The target is a type II toxin-antitoxin system YafO family toxin from Acinetobacter.

Target sequence: MLIYKQASRNREHPAPSRNVQERDQPASEYFGRDRFDKFSKNAQKEEIQHVHLRQEDSIWEDEEGYGYAQWHCTSDSYLVYSYFKYKNDHYYYLIEFFGESAHSLYEKKTEKFIQCAKDFRFKKLKELENNNDKLR

Starting binder sequence: RIIVSAPGVTVTIDFEYDPDTDELTIRGRLERADGSVEVFERKLRAESPAQAFALALSYGLLLAIRETNPDAPSEPLDLDDALLRQ

Predicted complex (target, then binder):
């Protein structure tokens, strides 16, 4: 609870909060629980998140076929990504995809994820500022 | 607009959501490192601006995942059959 509140105060990413995910079904049938990294302040500064991807053995619907709330749509397949906003545009960088065993592999690579996110953000922001089209 | 980047690919998603009709139009552009470009358009319905954003983002993420991880699951029909062949 407390970690979630602190993370949401400092975030620009328009992702649903845990409270929203506990009430609403996922918008896409392929992406479930989507959460901030809670282990590192540096990862939180780069807005590193992972979203669960539906696997073939995932059960994200009840017996009548009605979808579960997004927070309960979990799997062991993660997409790790970072986010930043520049002007009105939303930039996502796909850092790593885990097709299986994501829970056991994720924590070992957190420093790599942070560096990947920083490198992408620095390069992209430099590119965007060099291509400044505001005079047009 | 939504820009999804991965090694060797950039997917740019533009979308328009009309809250009076709940109509969502998603237009995407996939650009690979070799300079090839594919475009697509999809019309669907959304229930809110937040859902429209999430749907548009999911198309960008799935396309980028498919381009960099061919064994990953993807939403196949609209991206493969109708629009990406142009």
């Amino acid at each position: 609870m407390l970690i979630y509140k602190q993370a949401s105060r400092n975030r620009e990413h328009p992702a649903p909060s845990r409270n929203v995910q506990e009430r609403d079904q996922p918008a896409s049938e392929y992406f479930g629980r989507d959460r901030f990294d809670k282990f590192s302040k540096n990862a939180q500064k780069e807005e590193i998140q992972h979203v669960h991807l539906r696997q073939e053995d995932s059960i994200w619907e009840d017996e009548e076929g009605y979808g579960y709330a997004q927070w309960h749509c979990t799997s062991d397949s993660y997409l790790v990504y970072s986010y930043f906003k520049y002007k009105n545009d939303h930039y996502y960088y796909l850092i790593e995809f885990f097709g299986e065993s994501a829970h056991s592999l994720y924590e070992k690579k957190t420093e790599k994820f942070i560096q990947c996110a920083k490198d992408f953000r620095f390069k992209k922001l430099k590119e965007l500022e060099n291509n400044n089209d505001k005079l047009r | 607009r939504i820009i999804v980047s991965a090694p060797g690919v950039t997917v740019t998603i533009d979308f328009e959501y009309d809250p009076d009709t709940d109509e969502l139009t998603i237009r995407g552009r996939l650009e690979r490192a070799d300079g090839s470009v594919e475009v697509f358009e999809r019309k669907l319905r959304a229930e809110s601006p937040a859902q429209a954003f999430a749907l548009a983002l999911s198309y960008g993420l799935l396309l980028a995942i498919r381009e960099t991880n061919p064994d990953a699951p993807s939403e196949p029909l609209d991206l493969d059959d109708a629009l990406l062949r142009q």

All structures and effects on binding described here come from computational prediction, not measurement.

## Candidate 1: first helix

The starting binder is the template, the best design so far, and receives Leu57→Asp + Ser58→Arg + Leu62→Ile. In its first helix, Leu57 touches target Tyr92, Ser58 touches Phe31, and Leu62 touches Tyr30 and Phe31.

What this combination does to predicted binding is weaken it greatly. Asp57 hydrogen-bonds to target Tyr92, Arg58 forms a salt bridge with Asp34, and Ile62 keeps both aromatic partners. The new polar bonds may not repay the cost of placing charges against an aromatic surface.

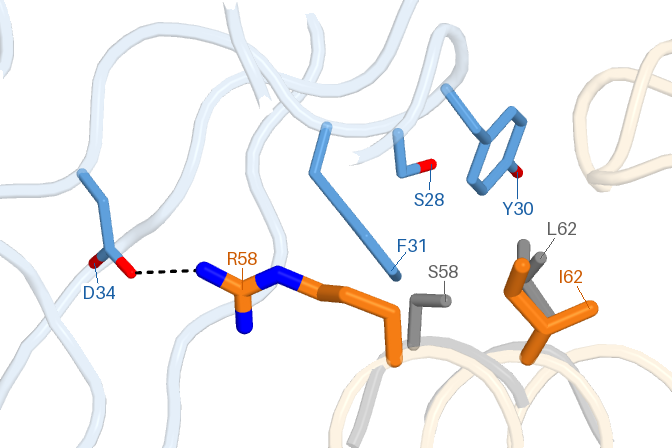
Ser58→Arg and Leu62→Ile near target Ser28, Tyr30, Phe31 and Asp34, with old side chains gray, new ones orange and target residues blue. Here and below, any dashes link polar atoms that lie close in one sampled model; some don't hold up in repeat predictions, and the text doesn't count them.

## Candidate 2: position 72

Ala72→Met lengthens a loop residue that rests on target Phe97.

The variant shows essentially unchanged predicted binding. Methionine meets the same ring and finds no further partner, so its length apparently adds little.

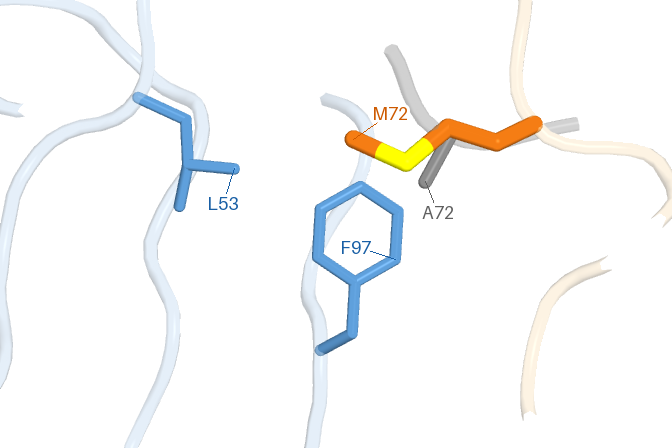
Ala72→Met beside target Leu53 and Phe97.

## Candidate 3: loop and helix

Pro7→Met + Ser58→Gln + Leu62→Val replaces a loop proline touching target Tyr93 and two helix residues that share target Phe31.

The combination pushes predicted binding neither up nor down. Met7 has no stable partner and Val62 loses target Tyr30, while Gln58 hydrogen-bonds to Ser28. These changes may be individually minor or may cancel.

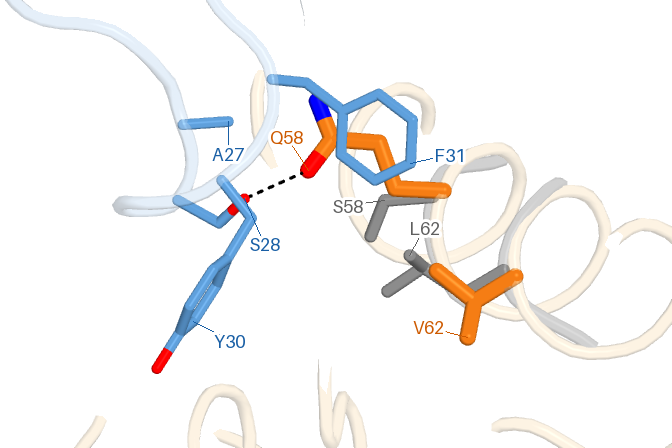
Ser58→Gln and Leu62→Val near target Ala27, Ser28, Tyr30 and Phe31.

## Candidate 4: strand and helix

Ile3→Asp + Ala6→Ser + Leu61→Ser makes three nonpolar residues polar. In the first strand, Ile3 lies against target Asp89 and Tyr91, and Ala6 against Leu94. Helix residue Leu61 touches target Phe31 and Leu79.

Introduced together, these substitutions give a severely compromised predicted affinity. Asp3 keeps its backbone hydrogen bonds and gains a salt bridge with target Lys124, but Ser6 only grazes Leu94 and Ser61 loses Leu79. Reduced hydrophobic contact is a plausible cause.

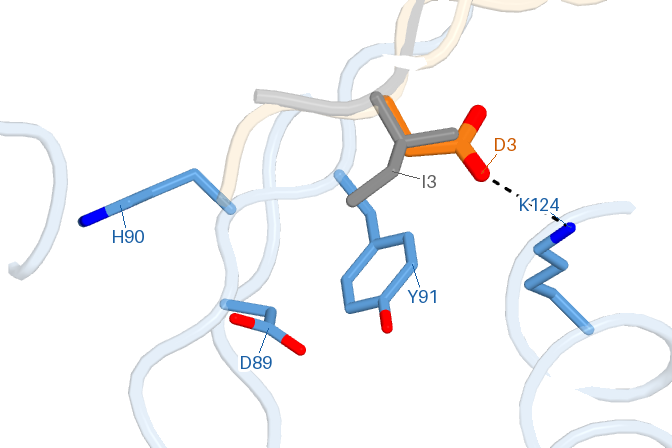
Ile3→Asp among target Asp89, His90, Tyr91 and Lys124.

## Candidate 5: positions 4, 6 and 65

Val4→Tyr + Ala6→Val + Ile65→Tyr enlarges two strand residues touching target Leu94 and a helix residue touching Phe31 and Leu79.

This variant is predicted to bind far less tightly than the template. No reliable bound arrangement emerges, so its contacts cannot be read. Crowding is possible, but no single substitution can be blamed.

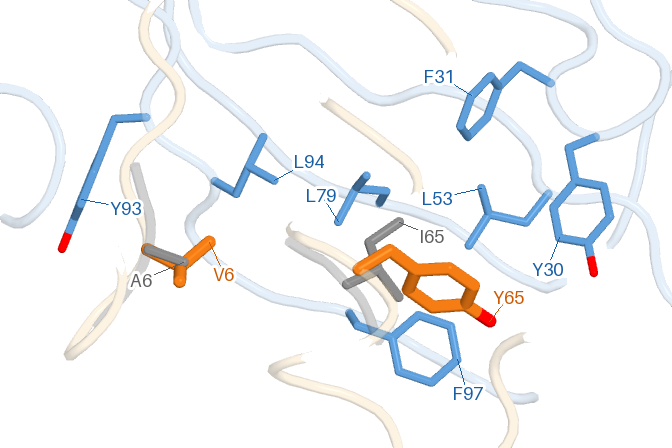
Ile65→Tyr and Ala6→Val with target residues including Phe31, Leu79 and Leu94.

## Candidate 6: position 2

Ile2→Asn puts an amide in place of a strand side chain lying against target Tyr92.

With it, the binder is predicted to hold the target much less firmly. Asn2 touches and hydrogen-bonds to Tyr92, yet the binder shifts, and its helix loses target Pro14, His90 and Ala27. Nonpolar contact here probably helps seat the whole binder.

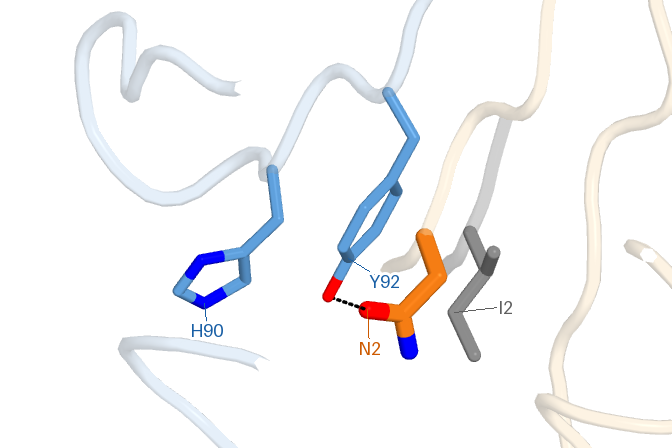
Ile2→Asn beside target His90 and Tyr92.

## Candidate 7: positions 5, 51 and 64

The substitutions are Ser5→Val + Gln51→Met + Ala64→His. Ser5 touches target Phe120 and pairs through its backbone with Tyr92 and Leu94. From the helix, Gln51 skims target Ala27 and Ala64 skims Leu94.

Their predicted effect is to weaken binding sharply. Val5 keeps the pairing, Met51 settles on target Ala27 and His64 on Leu94, but binder Ala6 and Pro7 lose their contacts. The bulkier histidine may displace the end of the strand, though its effect is not isolated.

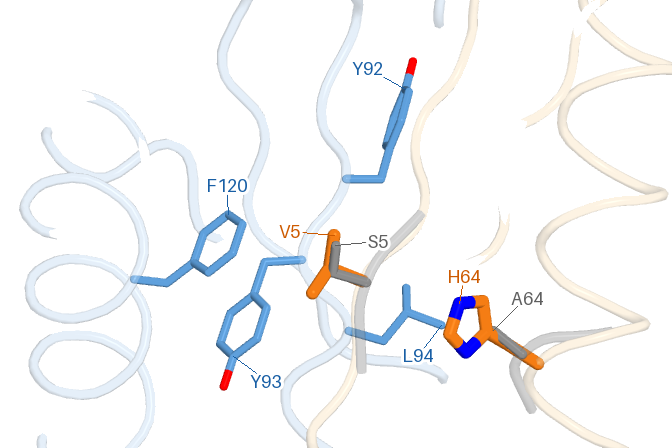
Ser5→Val and Ala64→His near target Tyr92, Tyr93, Leu94 and Phe120.

## Candidate 8: position 72

Ala72→Val branches the small loop side chain facing target Phe97.

The variant shows about the same predicted binding. Like methionine, valine simply keeps that contact, suggesting some latitude in size here.

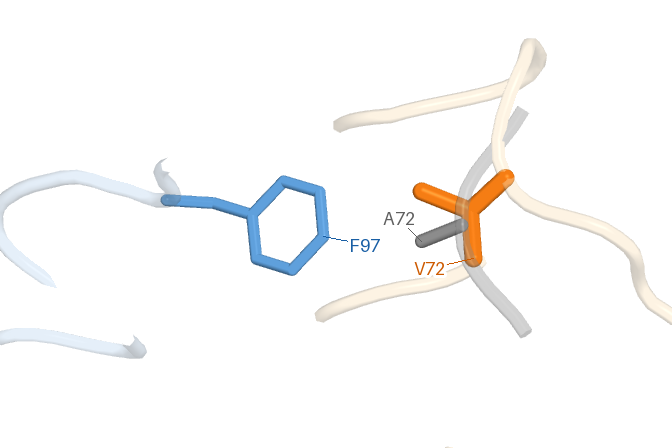
Ala72→Val beside target Phe97.

## Candidate 9: position 73

Pro73→Phe replaces another loop residue touching target Phe97.

This substitution pushes predicted binding upward. Phe73 reaches target Tyr30, Phe31 and Leu53, a hydrophobic cluster well suited to an aromatic ring. Binder Ala72 and Ser74 also gain hydrogen bonds to target Gln55 and Glu56, although the helix leaves Leu79. Ring burial and a repositioned loop probably both help, and this candidate becomes the template.

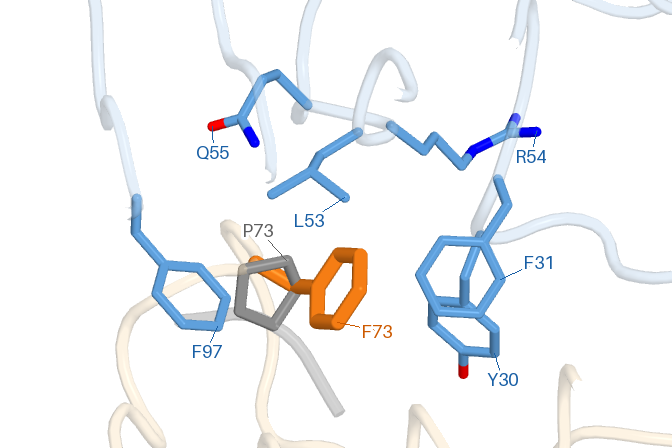
Pro73→Phe with target residues including Tyr30, Phe31, Leu53 and Phe97.

## Candidate 10: strand, helix and loop

In Val4→Phe + Leu55→Phe + Ala72→Leu, the original residues touch target Leu94, Ala27 and Phe97, respectively. Ala72 also bonds through its backbone to target Gln55.

Introduced into the template, the set gives a much lower predicted affinity. Phe4 meets target Tyr92 instead of Leu94, the Gln55 bond disappears, and binder Phe73 loses Phe31 and Leu53. Added bulk may unseat both strand and loop.

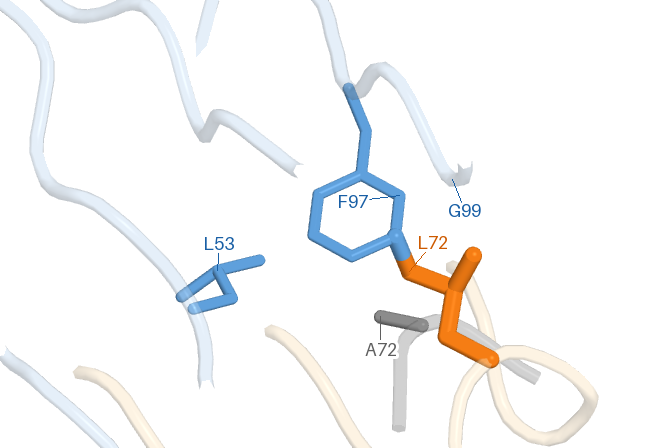
Ala72→Leu near target Leu53, Phe97 and Gly99.

## Candidate 11: position 84

Leu84→Val shortens a residue near the binder's C-terminus that has no persistent target contact.

The variant is predicted to bind about as tightly as the template. Valine likewise stays clear of the target, which probably explains the indifference.

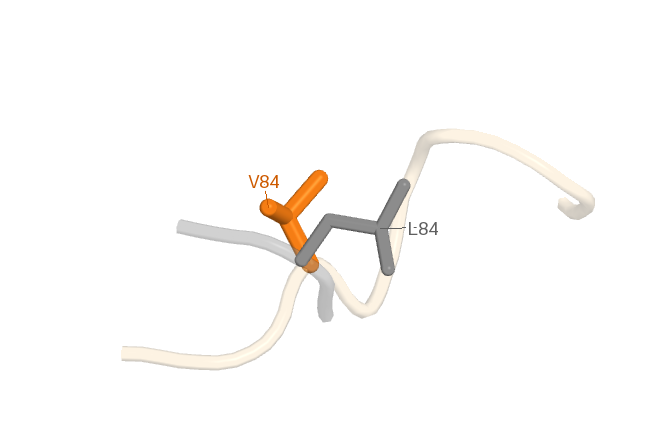
Leu84→Val, with no target residue close enough to draw.

## Candidate 12: positions 5, 49 and 69

Ser5→Ile + Pro49→Tyr + Asn69→Leu alters the strand residue at target Phe120, a helix residue without a steady partner, and a loop residue on target Phe97.

With these, the modelled binder holds the target about as firmly. Ile5 adds target Tyr91 and Tyr93, Tyr49 reaches Glu12, and Leu69 keeps Phe97. Binder Ser74 loses its hydrogen bond, which may offset the extra packing.

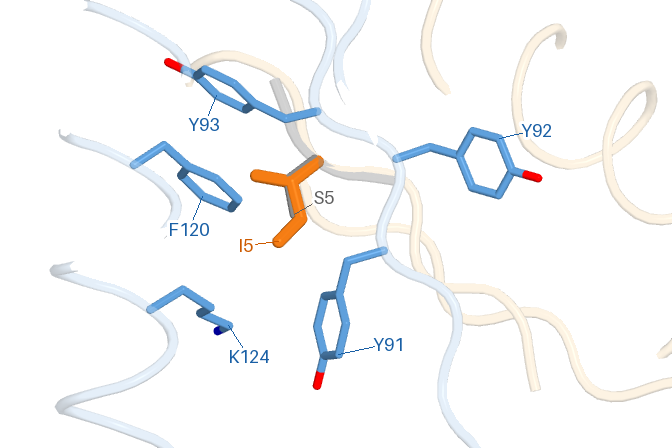
Ser5→Ile among target Tyr91, Tyr92, Tyr93, Phe120 and Lys124.

## Candidate 13: position 55

Leu55→Phe alone changes the helix residue resting on target Ala27.

What it does to predicted binding is leave it much as it is. The ring keeps the same partner. Candidate 10's decline therefore more likely involves Phe4, Leu72 or the combination.

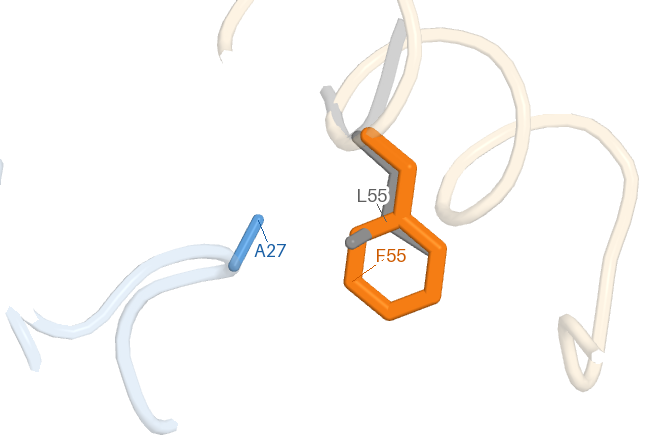
Leu55→Phe beside target Ala27.

## Candidate 14: helices and loop

The substitutions are Ala54→Arg + Glu75→Arg + Leu83→Phe. Ala54 brushes target Ala27, loop residue Glu75 has no steady partner in this template, and Leu83 in the second helix brushes target Ser28.

The variant shows better predicted binding and becomes the template. Binder Arg54 forms salt bridges with target Glu12 and Asp24 and lies against Pro16, while Phe83 covers Ala27 and Ser28. These gains seem to outweigh the like charges between binder Arg54 and target Arg23, and between binder Arg75 and the target's own Arg54. Individual contributions remain unresolved.

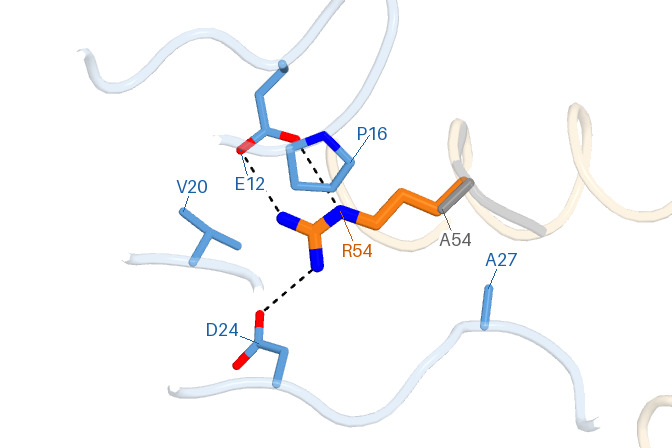
Ala54→Arg among target Glu12, Pro16, Val20, Asp24 and Ala27.

## Candidate 15: position 6

Ala6→Trp places a large ring system where a strand methyl group touches target Leu94.

This pushes predicted binding downward. Trp6 touches target Leu94, Ile95 and Phe97, so the contacts alone do not explain the decline. Accommodating the ring may strain the strand.

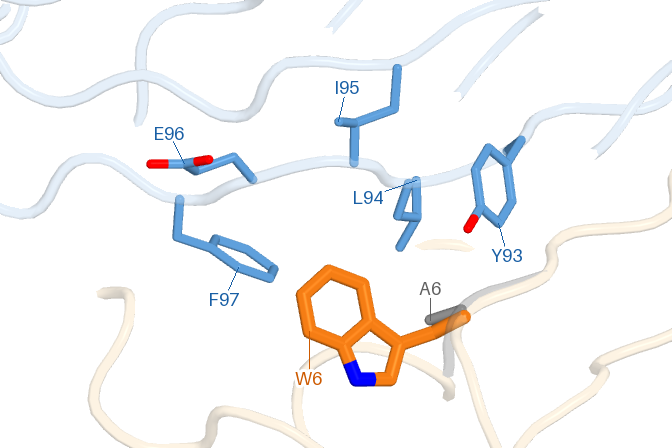
Ala6→Trp alongside target Tyr93 through Phe97.

## Candidate 16: position 5

Ser5→Tyr enlarges the strand residue that touches target Phe120 and pairs with Tyr92 and Leu94.

Introduced into the binder, it gives a predicted affinity that is largely conserved. Tyr5 adds target Tyr93 and keeps the backbone hydrogen bonds, which may matter more here than the side chain.

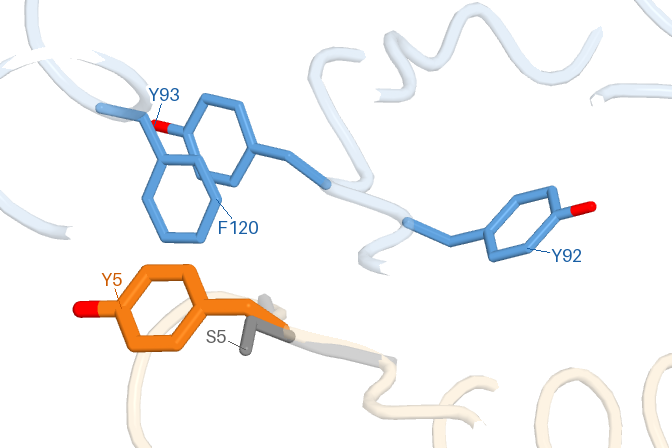
Ser5→Tyr near target Tyr92, Tyr93 and Phe120.

## Candidate 17: position 74

Ser74→Lys replaces a loop residue hydrogen-bonded to the backbone of target Glu56.

This variant is predicted to bind about as tightly as the template. Lys74 bonds instead to target Gln55 and the Gly99 backbone, apparently an even exchange.

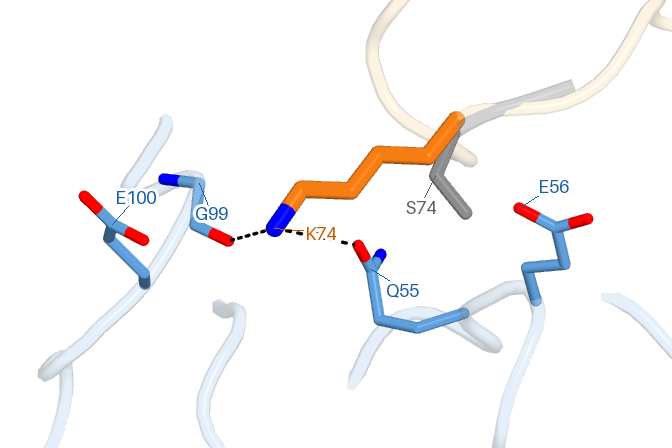
Ser74→Lys near target Gln55, Glu56, Gly99 and Glu100.

## What the target favors

Candidate 14 is the best design overall, carrying Ala54→Arg + Pro73→Phe + Glu75→Arg + Leu83→Phe. It has a confidently modelled interface and far better predicted binding than the starting binder.

Final binder sequence: RIIVSAPGVTVTIDFEYDPDTDELTIRGRLERADGSVEVFERKLRAESPAQAFRLALSYGLLLAIRETNPDAFSRPLDLDDAFLRQ

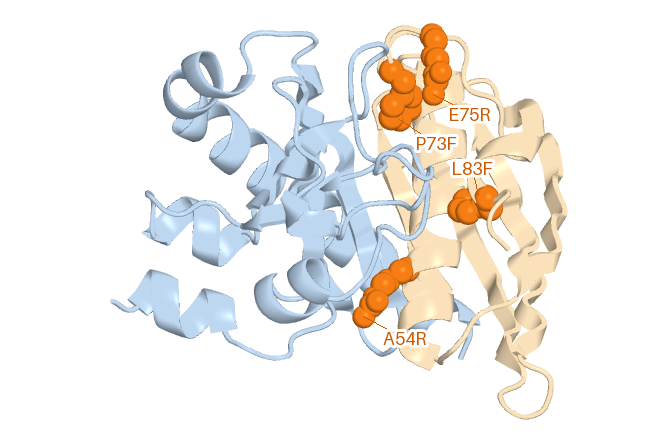
The final complex, with the target pale blue, the binder pale orange and the substituted side chains as orange spheres.

The predictions favor a binder strand paired with target His90, Tyr92 and Leu94, with nonpolar Ile2 and small residues at positions 4 and 6. They favor keeping binder Leu57, Leu61 and Ile65 hydrophobic against target Tyr92, Phe31 and Phe97. The clearest single gain is an aromatic ring at binder position 73, against target Tyr30, Phe31 and Leu53. Arginine at binder position 54, facing target Glu12 and Asp24, and phenylalanine at 83 are favored as part of a set.

Binder positions 5, 55, 72, 74 and 84 tolerate some variation. The predictions argue against trading core hydrophobic contacts for polar bonds, and against bulky side chains facing target Leu94, even when they add contacts.